# Shaping a nanobody against a rhodanese-like protein

The target is a rhodanese-like protein from Rubinisphaera: MQTINRQQARELIDNEPDLAVVEVLNQEEYADFHLPRAEHVPYGDQFDQQIEQKFSDKTRPMLVYCKNTECPASDKAASRLDELGYRSVFDYEAGKVDWKEAGLPVER

The starting nanobody, numbered sequentially rather than by an antibody scheme: QVKLEESGGGLVQAGGSLRLSCAASGSTDRIYRIGWFRQAPGKEREFVADISRIFNITYYADSVKGRFTIYRDNYKNTVYLQMNSLKPEDTAVYYCNAFKRELNVNYWGQGTQVTVSS

Here is the predicted structure of the unmutated complex.
């Protein structure tokens, strides 16, 4: 997996139609706001099963994120995706608060 | 339609080096990953290394990590495989492969022979 910044995350979302965008926070955080195109797969006991069910094509590029730099869930999720055999995993470490504070569009 | 032309194969002693080249032509702007597979006599074709259009991220088979380096020349539409510390078990026909993910289509070159003598 590769840690990426906001500019790289924006480039992926804008230019890669096959990109899977995954928020790994809980349902309340996802419902509050999320990045464009984001799907919800919370990091936890069922993450492996849910991610493989939703994203069976392991060649598909994957962007994971959580709330901010203090949130460890996206790094853990990205590492787990590597272990599961996903070939192109990106961790947007600064998370969705950084995205929103930069004035970028969000979805609800 | 992608055409792939490999070059750089040959005979080399164990411990030696070779550099393979793959020149891509045609509809190259939508290639998602491009790289190398190899097939030894009596064995199935196996993955060696590839490079992604996305940030030029590279991926290597465990058997070649630390010995092989894949890179590309964006100006020439060419992908290179630098093979160092070659072993007899690296002997194979090496095939360039380009994958267009949106079409779910693989393109293959004709192959180049690499022979590593002990």
């Amino acid at each position: 997996m590769q840690t990426i910044n906001r500019q790289q995350a924006r480039e992926l979302i804008d230019n890669e139609p096959d990109l899977a965008v995954v928020e790994v926070l809980n349902q309340e955080e996802y419902a509050d706001f999320h990045l464009p195109r984001a799907e919800h797969v919370p990091y936890g006991d069922q993450f492996d099963q849910q991610i493989e069910q939703k994203f069976s094509d392991k060649t598909r590029p994957m962007l994971v994120y959580c709330k901010n730099t203090e949130c460890p869930a996206s790094d853990k999720a990205a590492s787990r995706l590597d272990e599961l055999g996903y070939r192109s995993v990106f961790d947007y470490e600064a998370g969705k608060v950084d995205w929103k504070e930069a004035g970028l569009p969000v979805e609800r | 339609q992608v055409k792939l032309e490999e070059s750089g194969g040959g005979l080399v002693q164990a411990g030696g080096s070779l550099r393979l080249s793959c020149a891509a032509s045609g509809s190259t702007d939508r290639i998602y990953r491009i790289g190398w597979f190899r097939q030894a006599p009596g064995k199935e074709r196996e993955f060696v290394a590839d490079i992604s259009r996305i940030f030029n991220i590279t991926y290597y088979a465990d058997s070649v990590k630390g010995r092989f380096t894949i890179y590309r020349d964006n100006y020439k539409n060419t992908v290179y495989l630098q093979m160092n510390s070659l072993k007899p078990e690296d002997t194979a026909v090496y095939y360039c492969n380009a994958f267009k993910r949106e079409l779910n289509v693989n393109y293959w070159g004709q192959g180049t022979q690499v022979t590593v003598s002990s």

All structures and outcomes here are computed predictions, plausible but never checked by measurement.

## CDR3 and CDR1 beside the target's loops

Does the variant carrying E102A and N104R bind the target more tightly than the starting nanobody?

Prediction: No; binding is weaker. Binder E102 sits near the like-charged target D18, while binder N104 has no lasting contact. Removing an acid and adding a base looks helpful there, yet the variant finds no reliable placement, and the contacts do not explain why. The starting nanobody remains the parent sequence, on which the next variant is built.

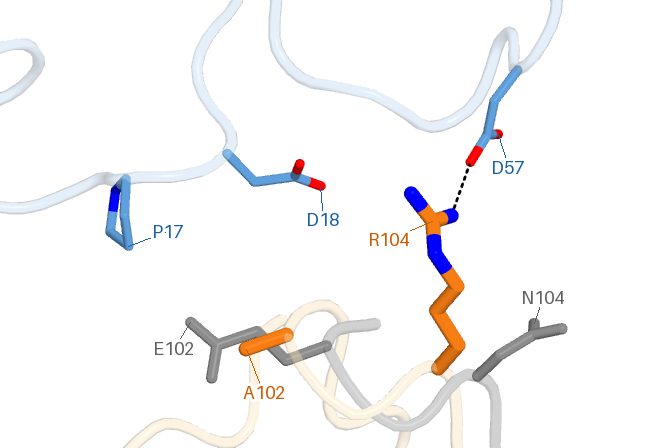
E102A and N104R near target P17, D18 and D57, with old side chains in gray, new ones in orange and target residues in blue. Only one of the repeated predictions is pictured each time, with dashes for its possible hydrogen bonds; the discussion ignores those that don't recur across predictions.

Does binding rise after Y32E and E102D?

Prediction: Yes, it rises. Binder Y32 hydrogen-bonds to the backbone of target T59 and rests on P61, contacts that E32 gives up. The shorter D102 keeps its charge but no longer stays near target D18, and binder F55 gains a contact with target I4. Less repulsion and fuller packing may outweigh the loss, though neither swap can be credited alone. Both enter the parent sequence.

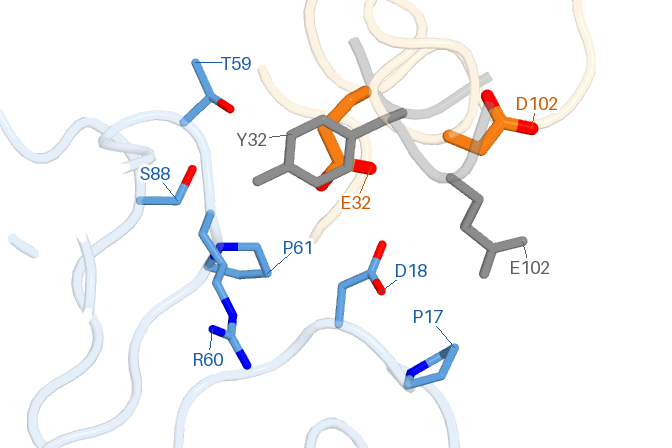
Y32E and E102D with target D18, T59, R60 and P61.

## CDR2 at the hydrophobic patch, and CDR3 at the acidic loops

How would binding shift if the binder took on I54V and F55L?

Prediction: It would likely weaken sharply. Binder I54 lies against target L12, E16, P61 and F90, and binder F55 against target I4, Q8, L12 and F90. Together they cover a largely hydrophobic patch where helix meets strand. Both replacements are nonpolar but smaller, so they probably underfill it, and no dependable complex emerges. The parent sequence stands.

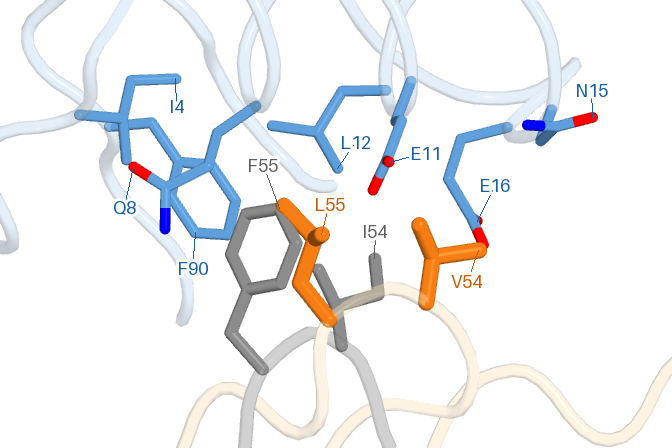
I54V and F55L with target I4, Q8, L12, E16 and F90.

In which direction do F55V and R101F push binding?

Prediction: Steeply downward. Valine removes the binder's ring from the hydrophobic patch. Binder R101 forms salt bridges with target D18 and D57 and lies along T59, R60 and P61, but phenylalanine has no charge to offer those acids. Either loss could explain why the variant fails to settle on the target. Neither swap is kept.

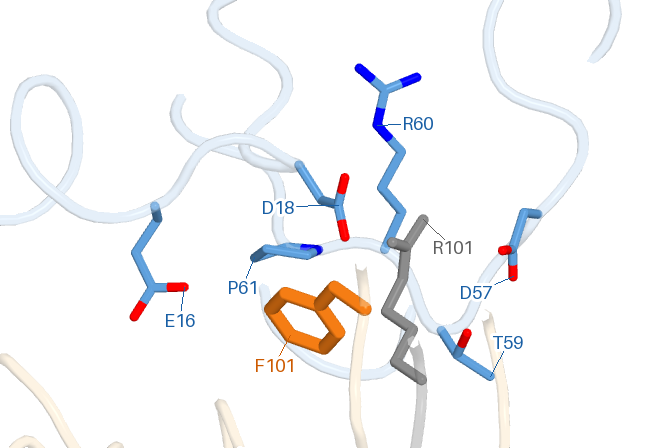
R101F among target D18, D57, T59, R60 and P61.

Is F55L alone positive, negative or null for affinity?

Prediction: Strongly negative, most likely. This variant isolates position 55, and its packing against target I4, Q8, L12 and F90 gives way to an uncertain binding mode. Hydrophobicity alone is apparently not enough: the patch seems to need the reach and flat face of the ring. The parent sequence keeps F55.

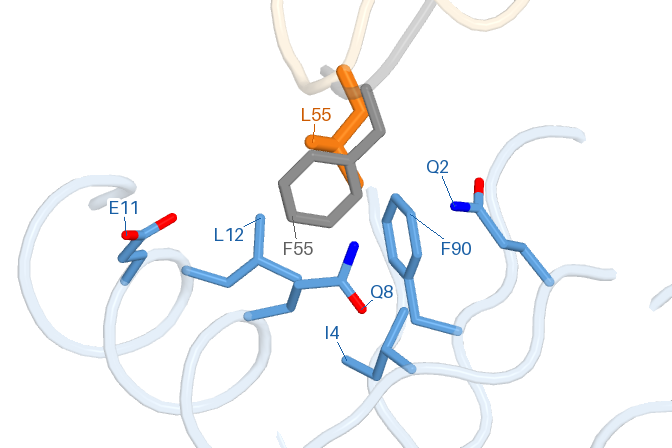
F55L beside target I4, Q8, L12 and F90.

Are R53G and F55G likely to make the binder stickier toward the target?

Prediction: No, likely far less sticky. The binder loses both the salt bridge from R53 to target E16 and the F55 ring, and has no clear resting place. Glycines may also loosen CDR2. Since changing F55 is costly by itself, this says little about R53. Both swaps are dropped.

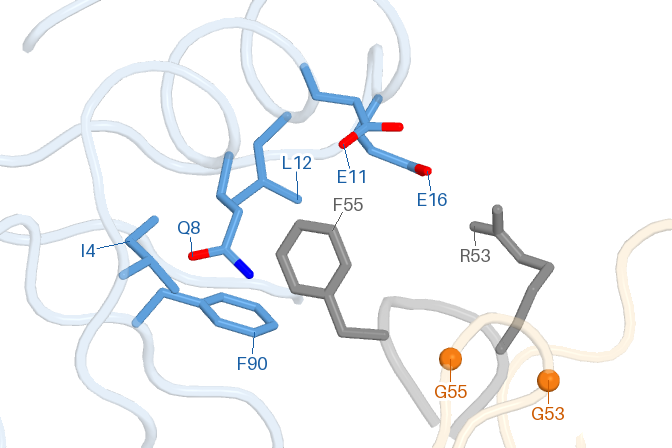
R53G and F55G, overlaid on the parent's pose, with target I4, L12, E16 and F90.

## Around target R87, S88 and F90

Does the variant with I57S and D102E bind more tightly than the parent sequence?

Prediction: No; it binds more weakly. Binder I57 touches target Q2 and F90, and serine offers them less surface. Binder D102 has no regular partner, but lengthening it may bring its charge back toward target D18. With no trustworthy structure for the variant, the blame cannot be divided. The parent sequence is unchanged.

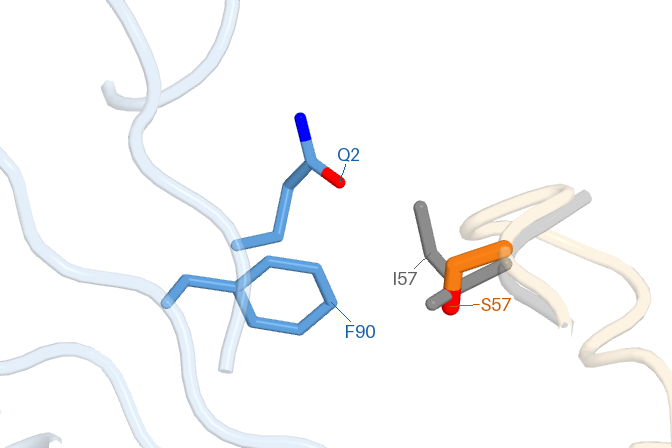
I57S, overlaid on the parent's pose, with target Q2 and F90.

Does binding rise after S52F and I57S?

Prediction: Yes, it rises greatly. Binder S52 has no stable contact, whereas F52 lies against target R87 and S88. Binder S57 lets go of target Q2 but still meets F90.

The effects spread across the interface. Binder R33 gains a hydrogen bond to target T59, while binder Y59 gains one to the backbone of target D82 and reaches G85. In exchange, binder F99 leaves target T59, and binder R101 loses its salt bridge to target D18. The new ring plausibly fills unused space, and the smaller serine may make room for it, but neither swap is tested alone. Both join the parent sequence.

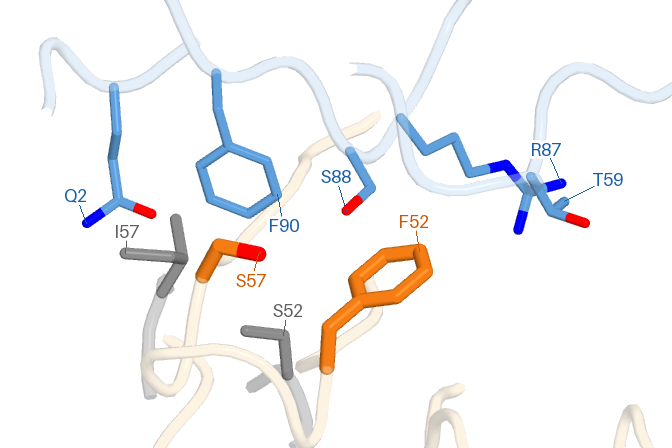
S52F and I57S with target Q2, R87, S88 and F90.

How would binding shift if the binder took on D50W?

Prediction: It would probably become much weaker. Binder D50 forms a salt bridge with target R87. Tryptophan removes that charge pairing and probably crowds a site where binder F52 already meets the arginine. No convincing fit is found, and D50 stays.

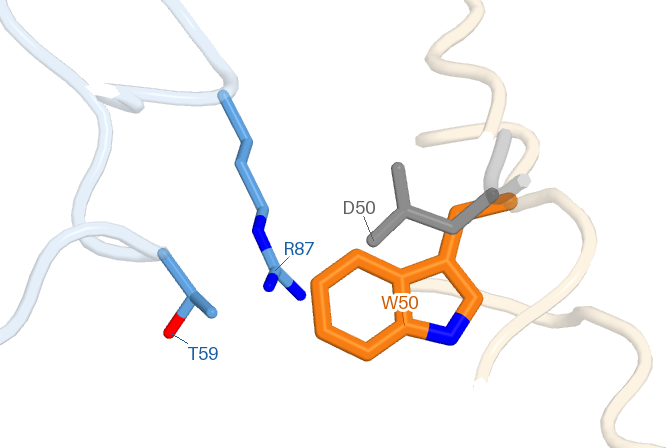
D50W beside target T59 and R87.

## The polar surface around target T59, D82 and E16

In which direction do Y59K and R101G push binding?

Prediction: Far downward. Binder Y59 hydrogen-bonds to the backbone of target D82 and lies across G85, Y86 and R87, where lysine would bring a like charge toward the arginine. Binder R101 now pairs with target D57, touches D18 and R60, and hydrogen-bonds to the backbone and side chain of T59. Glycine has no side chain to do that work. The variant's placement becomes uncertain, and it is set aside.

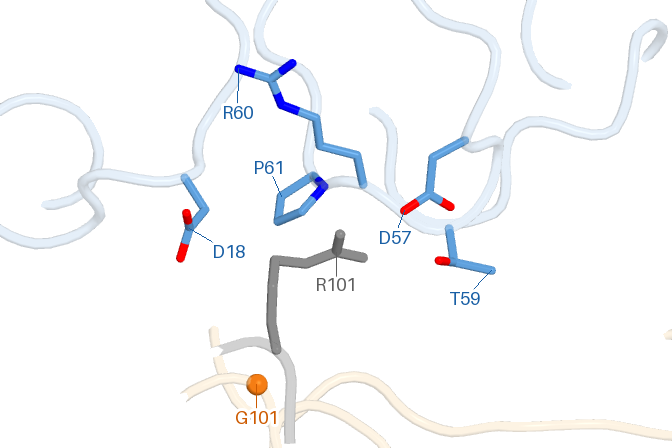
R101G, overlaid on the parent's pose, with target D18, D57, T59 and R60.

Are R53P and R101K together positive, negative or null for affinity?

Prediction: Very negative, most likely. Proline removes the binder's salt bridge to target E16 and may distort the backbone just before I54 and F55. Lysine keeps the charge at 101 but lacks arginine's broad array of hydrogen-bond donors for target D57 and T59. No well-defined complex forms, and the accompanying proline leaves it open whether lysine alone would serve. Neither swap carries forward.

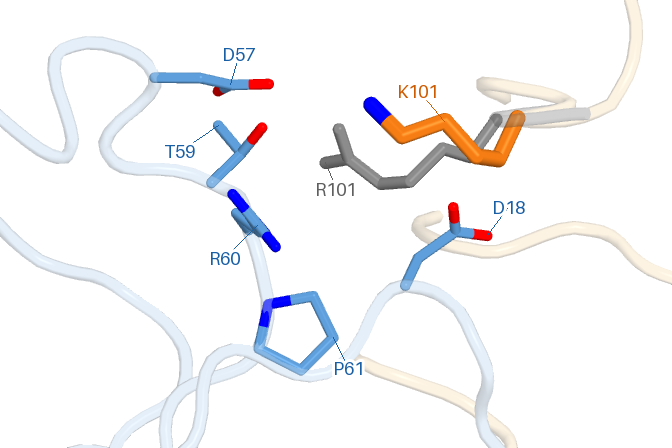
R101K, overlaid on the parent's pose, with target D18, D57 and T59.

Are R33I and R101N likely to make the binder stickier?

Prediction: No, likely much less sticky. Binder R33 touches and hydrogen-bonds to target T59, though it also sits near the positive target R87. Isoleucine removes both the bond and the repulsion. Asparagine at 101 is neutral and probably too short to span target D57 and T59. The variant has no secure position from which to separate these effects, and the parent sequence holds.

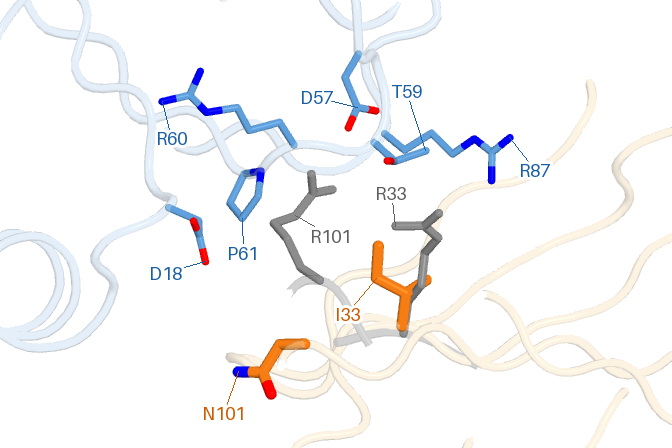
R33I and R101N, overlaid on the parent's pose, with target D57, T59 and R87.

Does the R33F variant bind more tightly than the parent sequence?

Prediction: Yes, it binds more tightly. Binder F33 still rests on target T59, with no hydrogen bond but also no positive charge beside target R87. Elsewhere, binder R101 loses touch with target R60. The gain belongs to this single swap, and it suggests that relieving repulsion while preserving packing is worth more here than the hydrogen bond. R33F enters the parent sequence.

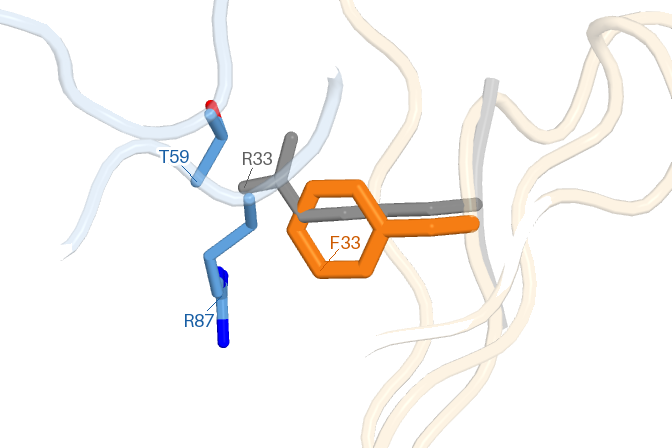
R33F with target T59 and R87.

Does binding rise after Y59D and R101D?

Prediction: No, it falls a long way. Aspartate at 59 removes the binder ring that covers target D82, G85 and R87, along with the hydroxyl that reaches the D82 backbone. At 101 it reverses the charge facing target D18 and D57, probably turning attraction into repulsion. The variant does not dock reliably and is discarded.

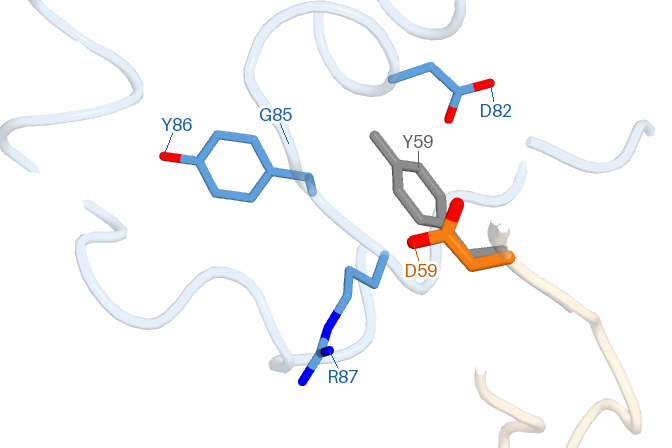
Y59D, overlaid on the parent's pose, with target D82, G85, Y86 and R87.

How would binding shift if the binder took on R53Y and Y59W?

Prediction: It would likely weaken greatly. Tyrosine at 53 cannot form a salt bridge with target E16. Tryptophan keeps position 59 aromatic, but it is bulkier and has no hydroxyl for the backbone of target D82. Either change could account for the loss of a settled fit, so the parent sequence retains R53 and Y59.

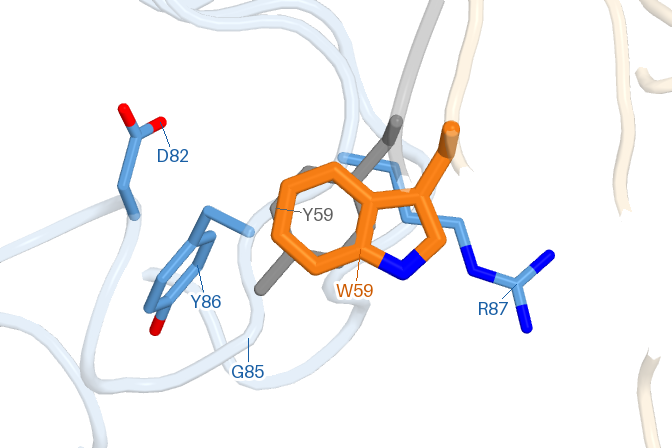
Y59W with target D82, G85, Y86 and R87.

In which direction do F33S and R53D push binding?

Prediction: Sharply downward. Serine removes the binder ring resting on target T59, and aspartate puts an acid where binder R53 pairs with target E16. Lost packing and new repulsion are both plausible causes, though the variant's structure is too uncertain to show either. Neither swap is adopted.

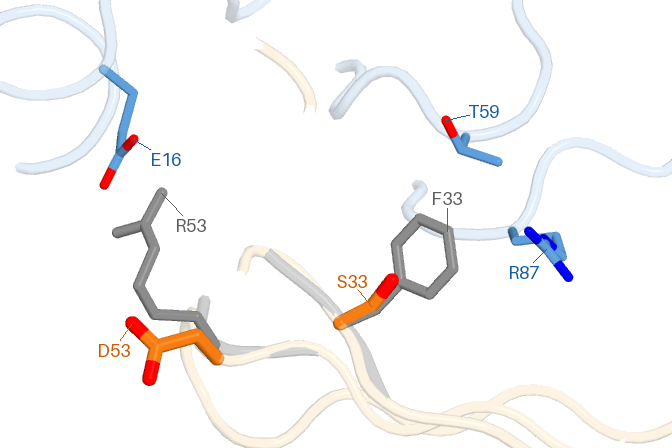
F33S and R53D, overlaid on the parent's pose, with target E16, T59 and R87.

## The whole interface

The best design overall carries Y32E, R33F, S52F, I57S and E102D. It is predicted to bind far better than the starting nanobody, and its interface is modelled with confidence.

Its sequence is: QVKLEESGGGLVQAGGSLRLSCAASGSTDRIEFIGWFRQAPGKEREFVADIFRIFNSTYYADSVKGRFTIYRDNYKNTVYLQMNSLKPEDTAVYYCNAFKRDLNVNYWGQGTQVTVSS

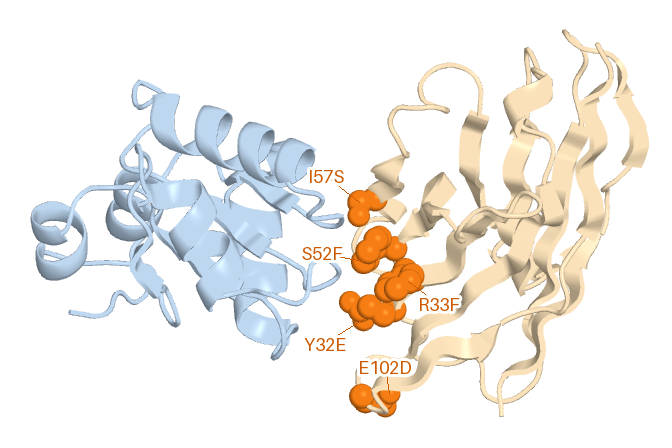
The final complex, with the target in pale blue, the binder in pale orange and side chains that differ from the start as orange spheres.

What does this target want from a binder? The predictions favor a hydrophobic CDR2 tip, with binder I54 and F55 covering the patch around target I4, L12 and F90. The ring at 55 matters, since even leucine fares much worse.

Around target T59 and R87, they favor an acid at binder position 50 to pair with the arginine, and uncharged aromatic rings at 33 and 52. Serine at 57 is favored in company with F52, as is the short D102 in company with E32, although neither D102 nor E32 holds a steady contact.

At the polar edges, they favor binder R53 facing target E16, binder Y59 reaching the backbone of target D82, and binder R101 joining target D57 and T59. These positions change only alongside other swaps, so their individual importance is less certain, but every variant that alters one is predicted to bind far more weakly.

The predictions argue against shrinking the hydrophobic tip, trading the acid at 50 for bulk, or placing like charges opposite target E16, D18, D57 or R87.